# Mutations in an antibody Fv against a Nostocales chromosome segregation ATPase

Target, a chromosome segregation ATPase from Nostocales (possibly a single domain): MPPIQPVEPSLQPPVNGNWYLLSVRSKKRELFLKYLELAITQNNLRELILQVQIPQESVYEDIVLVNLSNFKTAYTFLQKVDCFQNIERKPLQSEQVTRMLASKQK

Starting Fv, with heavy (HC) and light (LC) chains each numbered sequentially: VH: EVQLQESGPSLVKPSQTLSLTCSVTGDSITSLFWSWIRKFPGNKLEYMGYINYSGSTNYHPSLKSRISITRDTSKNQYYLQLNSVTTEDTATYYCASGVLMVWGAGTTVTVSS VL: DIVLTQSPATLSVTPGDSVSLSCRASQSVEKAFHWYQQKSHESPRLLIKYASTLASGIPSRFSGSGSGTDFTLSINSVETEDFGMYFCQQFFSSSDTFGGGTKLEIK

Here is the predicted structure of the unmutated complex.
């Protein structure tokens, strides 16, 4: 039987890293994300910053979820990205991530 | 090396839907943003919108009622649909990375009866 | 929408001249601003990112300056391959915009 290609699930986090809660300067999330893409491309960080997810409900308007292969190394680069505010060192549980990303489906 | 290539029809009739595909090679479209831009006759550029990794989109306000940007990460492709086209939608359409560092070659679409 | 106004519309120069191109934003875009070159029948090429940082592979005769509303692209000693269109772009707002372009042509 031919192998089944994975479908991109909007609500399923990857299993290869840990998810972290990143906060940005007030009302600057979109601009932060543009700067983040430039930093990832300029520094070839795709092995380090594995995935970025944006929760849609307004309560999370200044929050970004990031999947990182190595927190300490990623933090070195993330703190230099303009509009960065903070990132929580304690990883999120999978259930928390799923809940935050599913909220727009209500 | 990242490369983007647009594909789709070169001629579309008024009132129809324009559909274009951007095929990306040399990198994954799991980066944060992927954009569509068009250049009108007369060399005016218009940023049409983007889709990010989460599938969220942002559209130019003048196009918001007619535009849709979607993607298929398994094919490493993303798509433009522009509904209810008129002759004023005649342009060269480009796909590009979200911060426009790398552009596709462009595809010229004429809207004509 | 943030309007970007480029001037002049056309700049006629002789190779070896040094030139400056202007782009003014209708409101502050901080440094969320790029410059592009587009030659005939080619896709735009990124020249200057973040208003002042030279993009990879771009000759050092190109430079950018400015922040907020007033931006300048400078070309020190124009070469024959530099003729073409130059565009500015802001990405500060959710709705990116481009300037109308400056044509750099041989005198």

All structures and outcomes described here were computed, and none was measured.

## CDR loops of both chains

The first candidate combined HC L to G at position 32 with HC F to Y at position 33, both in CDR-H1. It was predicted to destabilize the complex relative to the starting design, which remained the parent. Neither design could be placed reliably on the target, so contacts offered no explanation, and the two mutations could not be judged separately.

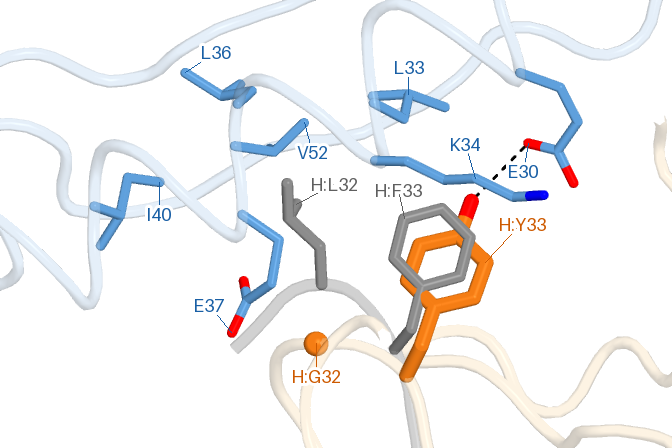
HC L to G at position 32 and F to Y at position 33, with old side chains in gray, new ones in orange and target residues, including L33, K34 and E37, in blue. Each close-up shows one of several predicted models, with close polar atoms joined by dashes; some don't hold up in repeat predictions, and the text doesn't count them.

HC F to N at position 33, made alone, was also predicted to destabilize the complex. A small polar amide replaced an aromatic ring, but the binding mode stayed too uncertain to show what had been lost.

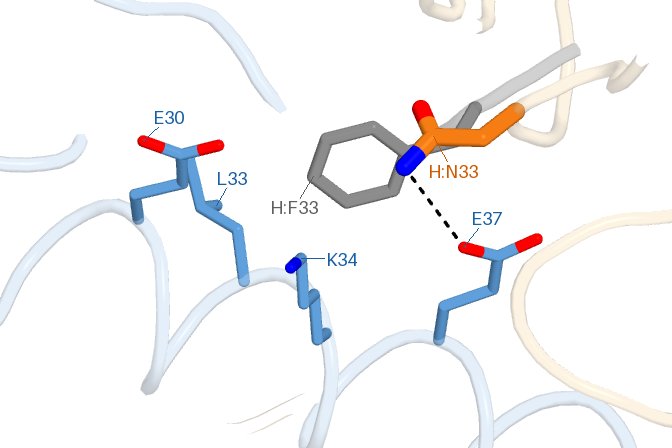
HC F to N at position 33, with target E30, L33, K34 and E37.

Pairing HC N to P at position 52 (CDR-H2) with LC F to L at position 91 (CDR-L3) gave a predicted destabilization. Proline restricts the backbone and leucine offers less surface than phenylalanine, but without a dependable model neither could be held responsible.

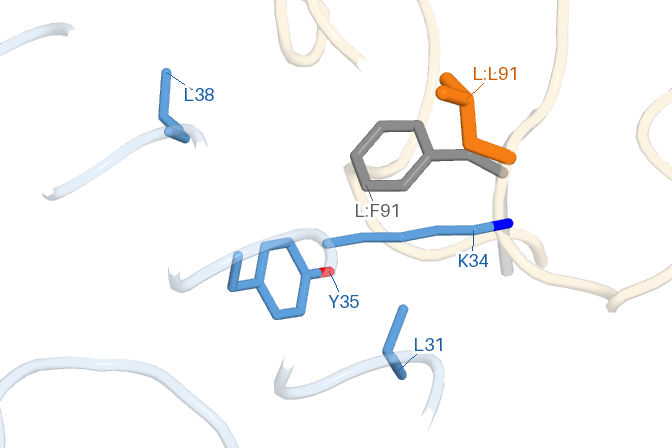
LC F to L at position 91, with target L31, K34, Y35 and L38.

The next candidate, LC A to F at position 32 in CDR-L1, was predicted to destabilize the complex. The mutation added considerable bulk, although the contacts of both side chains remained unresolved.

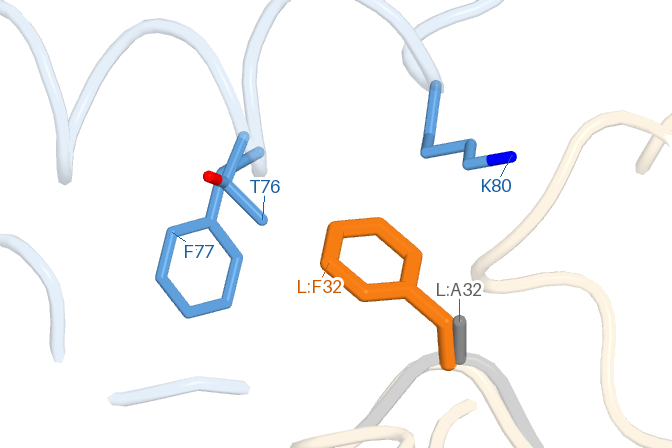
LC A to F at position 32, with the old binder laid onto the new pose and target T76, F77 and K80 drawn.

With HC S to L at position 54 in CDR-H2, predicted stability was essentially unchanged. The Fv still lacked a well-defined position on the target, and the serine was retained.

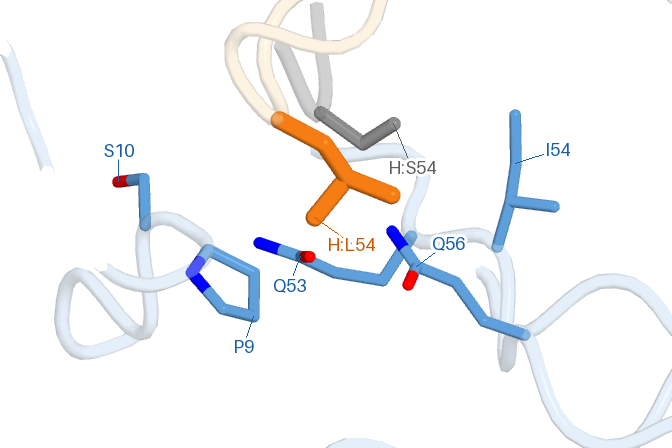
HC S to L at position 54, with target residues including Q53, I54 and Q56.

## The LC framework and CDR-H1

LC K to T at position 49, the framework residue just before CDR-L2, was predicted to stabilize the complex greatly. The Fv now adopted a credible pose, in which LC T49 lay in light contact with target L38 and Q42. So slight a contact suggested that the gain came mainly from removing the long, charged lysine, which may have obstructed the approach to this target helix. The candidate became the parent.

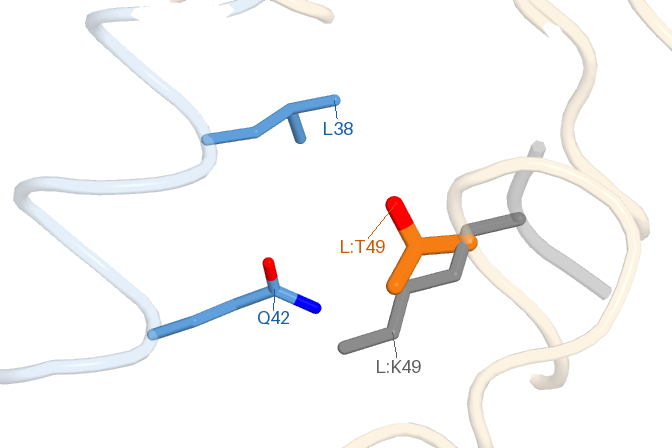
LC K to T at position 49, with target L38 and Q42.

On this parent, HC F to S at position 33 was predicted to destabilize the complex severely. The phenylalanine had rested against target L33 and K34, whereas the serine variant could not be placed reliably. The ring probably covered the leucine and the aliphatic stem of the lysine, a role for which serine, like the earlier asparagine, would be too small and polar.

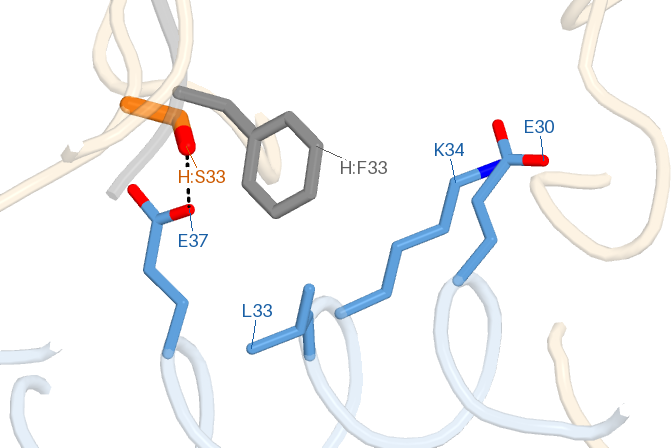
HC F to S at position 33, with target E30, L33, K34 and E37.

## CDR-L3 and the HC loops

LC F to G at position 92 and LC D to E at position 96 were together predicted to destabilize the complex strongly. LC F92 had packed against target L31, which glycine only grazed. LC E96 kept the salt bridge to target K34, but the Fv shifted. Hydrogen bonds from HC S56 to target Q56 and from the LC F91 backbone to target K34 disappeared, while HC V99 gained contact with target E37. Either the missing ring or the longer acid could have caused the shift.

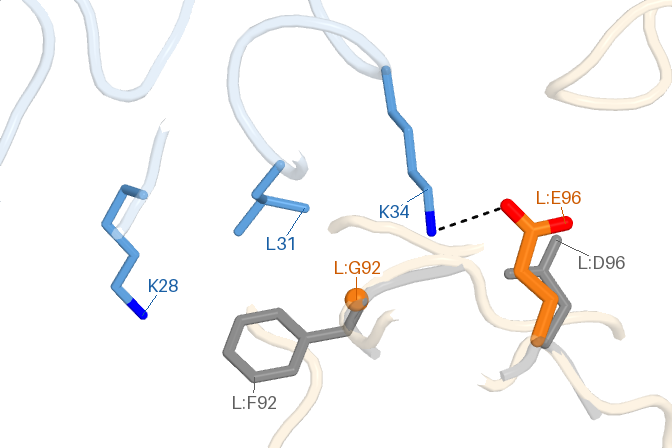
LC F to G at position 92 and D to E at position 96, with target K28, L31 and K34.

A candidate carrying HC D to Q at position 27 and HC Y to F at position 53 was predicted to be roughly neutral and was not kept. The salt bridge from HC D27 to target R46 gave way to simple packing. HC F53 preserved the tyrosine's contacts with target L33, V52 and Q53 but not I54, and HC S56 lost its hydrogen bond to target Q56. These interactions appeared dispensable, unless opposing effects had cancelled.

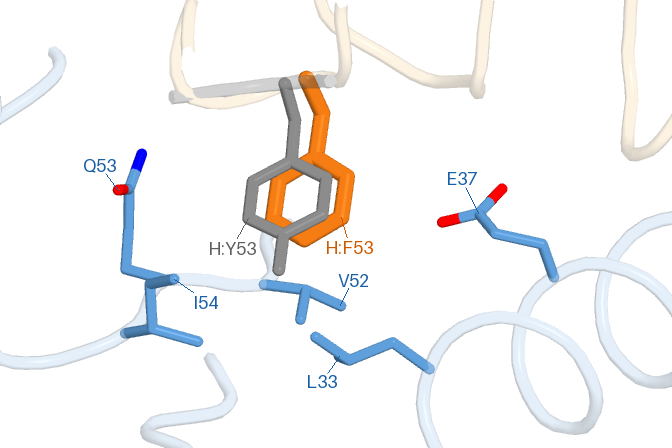
HC Y to F at position 53, with target residues including L33, V52, Q53 and I54.

For LC F to M at position 92, a large destabilization was predicted. The parent's ring had lain against target L31, but with methionine no trustworthy pose remained. Hydrophobicity alone therefore seemed insufficient, and the site may have required a broad, rigid ring that neither methionine nor glycine supplied.

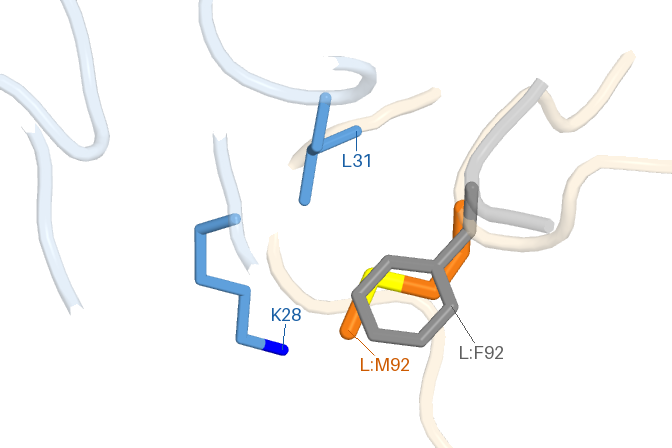
LC F to M at position 92, with target K28 and L31.

## CDR-L1, CDR-L2 and the adjoining framework

LC A to M at position 32 was predicted to destabilize the complex markedly. Alanine had fitted against target Y35, and its replacement left the binding mode undefined. Together with the earlier phenylalanine result, this suggested little room for a large side chain.

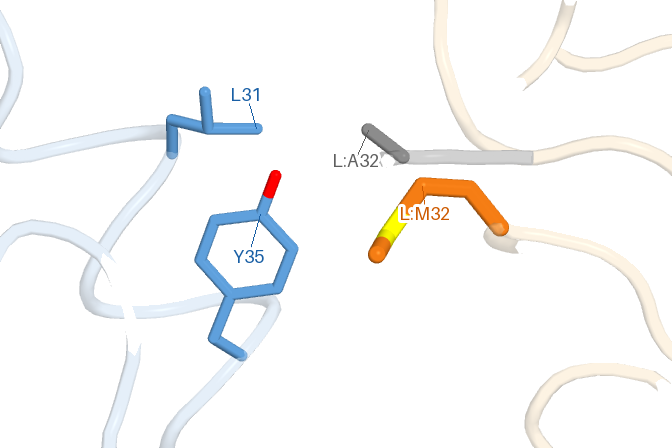
LC A to M at position 32, with target L31 and Y35.

The mutation LC T to V at position 49 brought a steep predicted destabilization. Threonine had only brushed target L38 and Q42, yet the valine variant had no reliable placement. Because the two residues are similar in size and shape, the hydroxyl probably mattered, perhaps as a polar partner for target Q42. Removing the lysine was apparently not enough in itself.

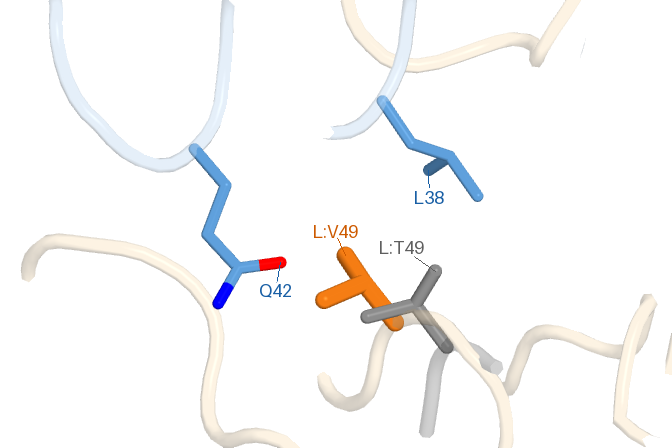
LC T to V at position 49, with target L38 and Q42.

In CDR-L2, LC Y to E at position 50 was predicted to stabilize the complex. Tyrosine had contacted target Y35, whereas glutamate reached both Y35 and L38. LC A32 exchanged its packing against target Y35 for a backbone hydrogen bond to that residue, and target E37 gained a hydrogen bond from HC S31 and packing from HC V99. The slimmer, more flexible side chain may have let both chains settle against the helix. This mutation was carried forward with LC T49.

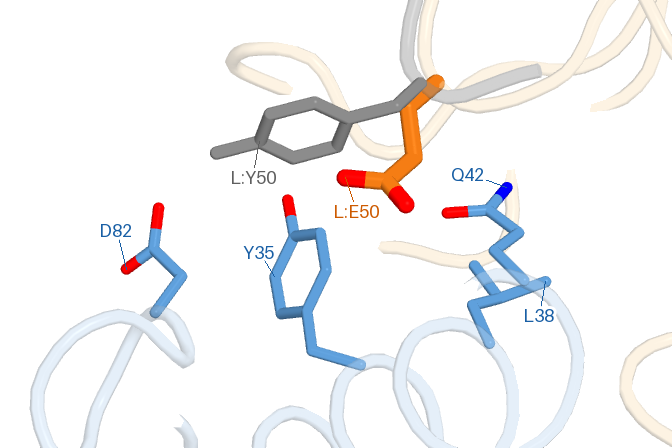
LC Y to E at position 50, with target Y35, L38, Q42 and D82.

## CDR-L3, CDR-H2 and CDR-H3

LC D to R at position 96 was predicted to destabilize the complex sharply. Aspartate had formed a salt bridge with target K34, and arginine, although still touching the lysine, set two positive charges side by side. The Fv moved, losing hydrogen bonds from HC S31 and the HC L32 backbone to target E37, along with packing between HC Y50 and target E30. New contacts from HC F33 to target E30 and from HC Y53 to target L33 and I54 did not compensate. The switch from attraction to repulsion was the likely cause.

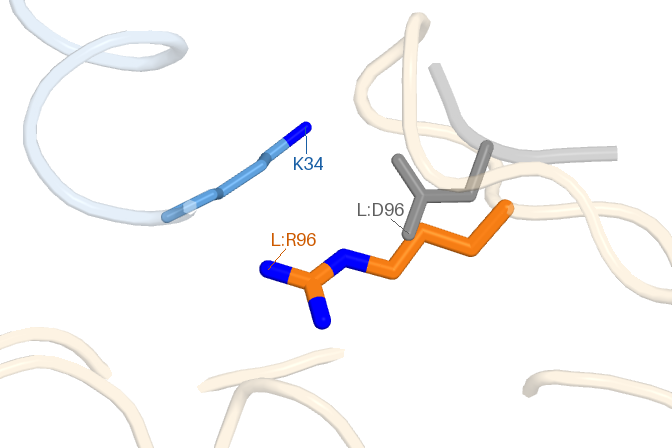
LC D to R at position 96, with target K34.

HC N to F at position 52, combined with HC M to E at position 101 in CDR-H3, was predicted to stabilize the complex, and both were kept. Asparagine had contacted target I54, while phenylalanine also covered L33. However, HC L32 lost contact with target L33, and HC S54 lost its packing and hydrogen bond to target I54. HC M101 had touched target E37, L38 and T41, whereas glutamate packed only against L38 and sat near the like charge of E37. Burial of the new ring may have outweighed these costs, but the contacts did not clearly explain the gain, and neither mutation was tested alone.

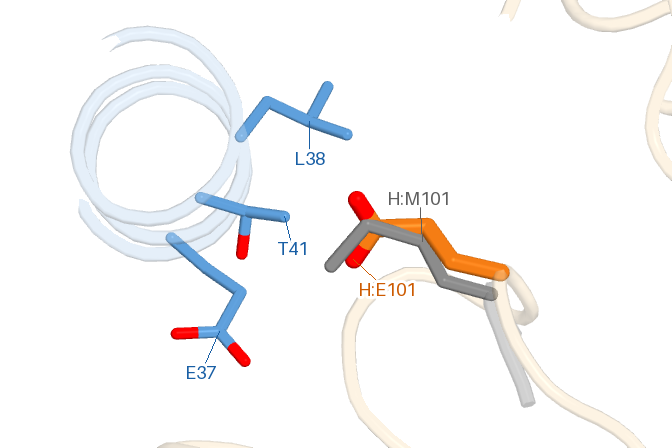
HC M to E at position 101, with target E37, L38 and T41.

## The complete interface

This last candidate was the best overall, with a complex predicted to be far more stable than that of the starting design. It carried LC K to T at position 49, LC Y to E at position 50, HC N to F at position 52 and HC M to E at position 101.

Final Fv: VH: EVQLQESGPSLVKPSQTLSLTCSVTGDSITSLFWSWIRKFPGNKLEYMGYIFYSGSTNYHPSLKSRISITRDTSKNQYYLQLNSVTTEDTATYYCASGVLEVWGAGTTVTVSS VL: DIVLTQSPATLSVTPGDSVSLSCRASQSVEKAFHWYQQKSHESPRLLITEASTLASGIPSRFSGSGSGTDFTLSINSVETEDFGMYFCQQFFSSSDTFGGGTKLEIK

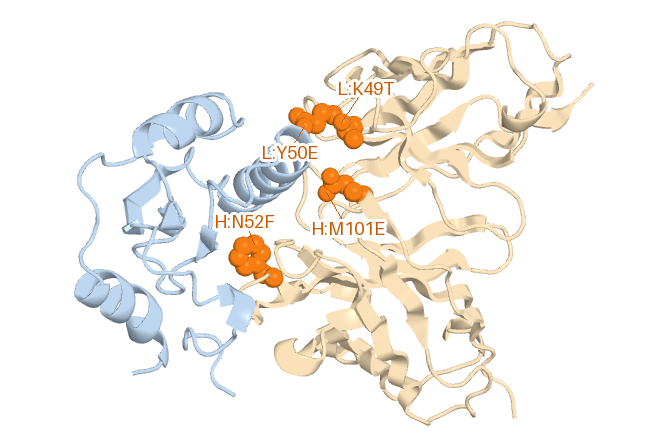
The whole final complex, with the target in pale blue, the binder in pale orange and side chains that differ from the start as orange spheres.

The predictions favored a binder that enclosed the target helix from E30 to Q42. Target K34 was central, forming a salt bridge with LC D96 and hydrogen bonds with the backbones of LC F91 and S93. Aromatic residues covered the surrounding hydrophobic surface: HC F33 on target L33 and K34, HC F52 on target L33 and I54, LC F92 on target L31, and LC F91 across target L31, K34, Y35 and L38. Further hydrogen bonds joined LC T49 and E50 to target Q42, HC Y50 and LC S94 to target E30, and the HC L32 backbone to target E37.

The clearest predicted preferences were for a small hydroxyl-bearing residue at LC 49, a small residue at LC 32, glutamate over tyrosine at LC 50, aspartate at LC 96, and phenylalanine at HC 33 and LC 92. HC F52 and E101 were supported only as a pair. The predictions disfavored lysine or valine at LC 49, bulk at LC 32, positive charge facing target K34, and loss of the ring at HC 33 or LC 92.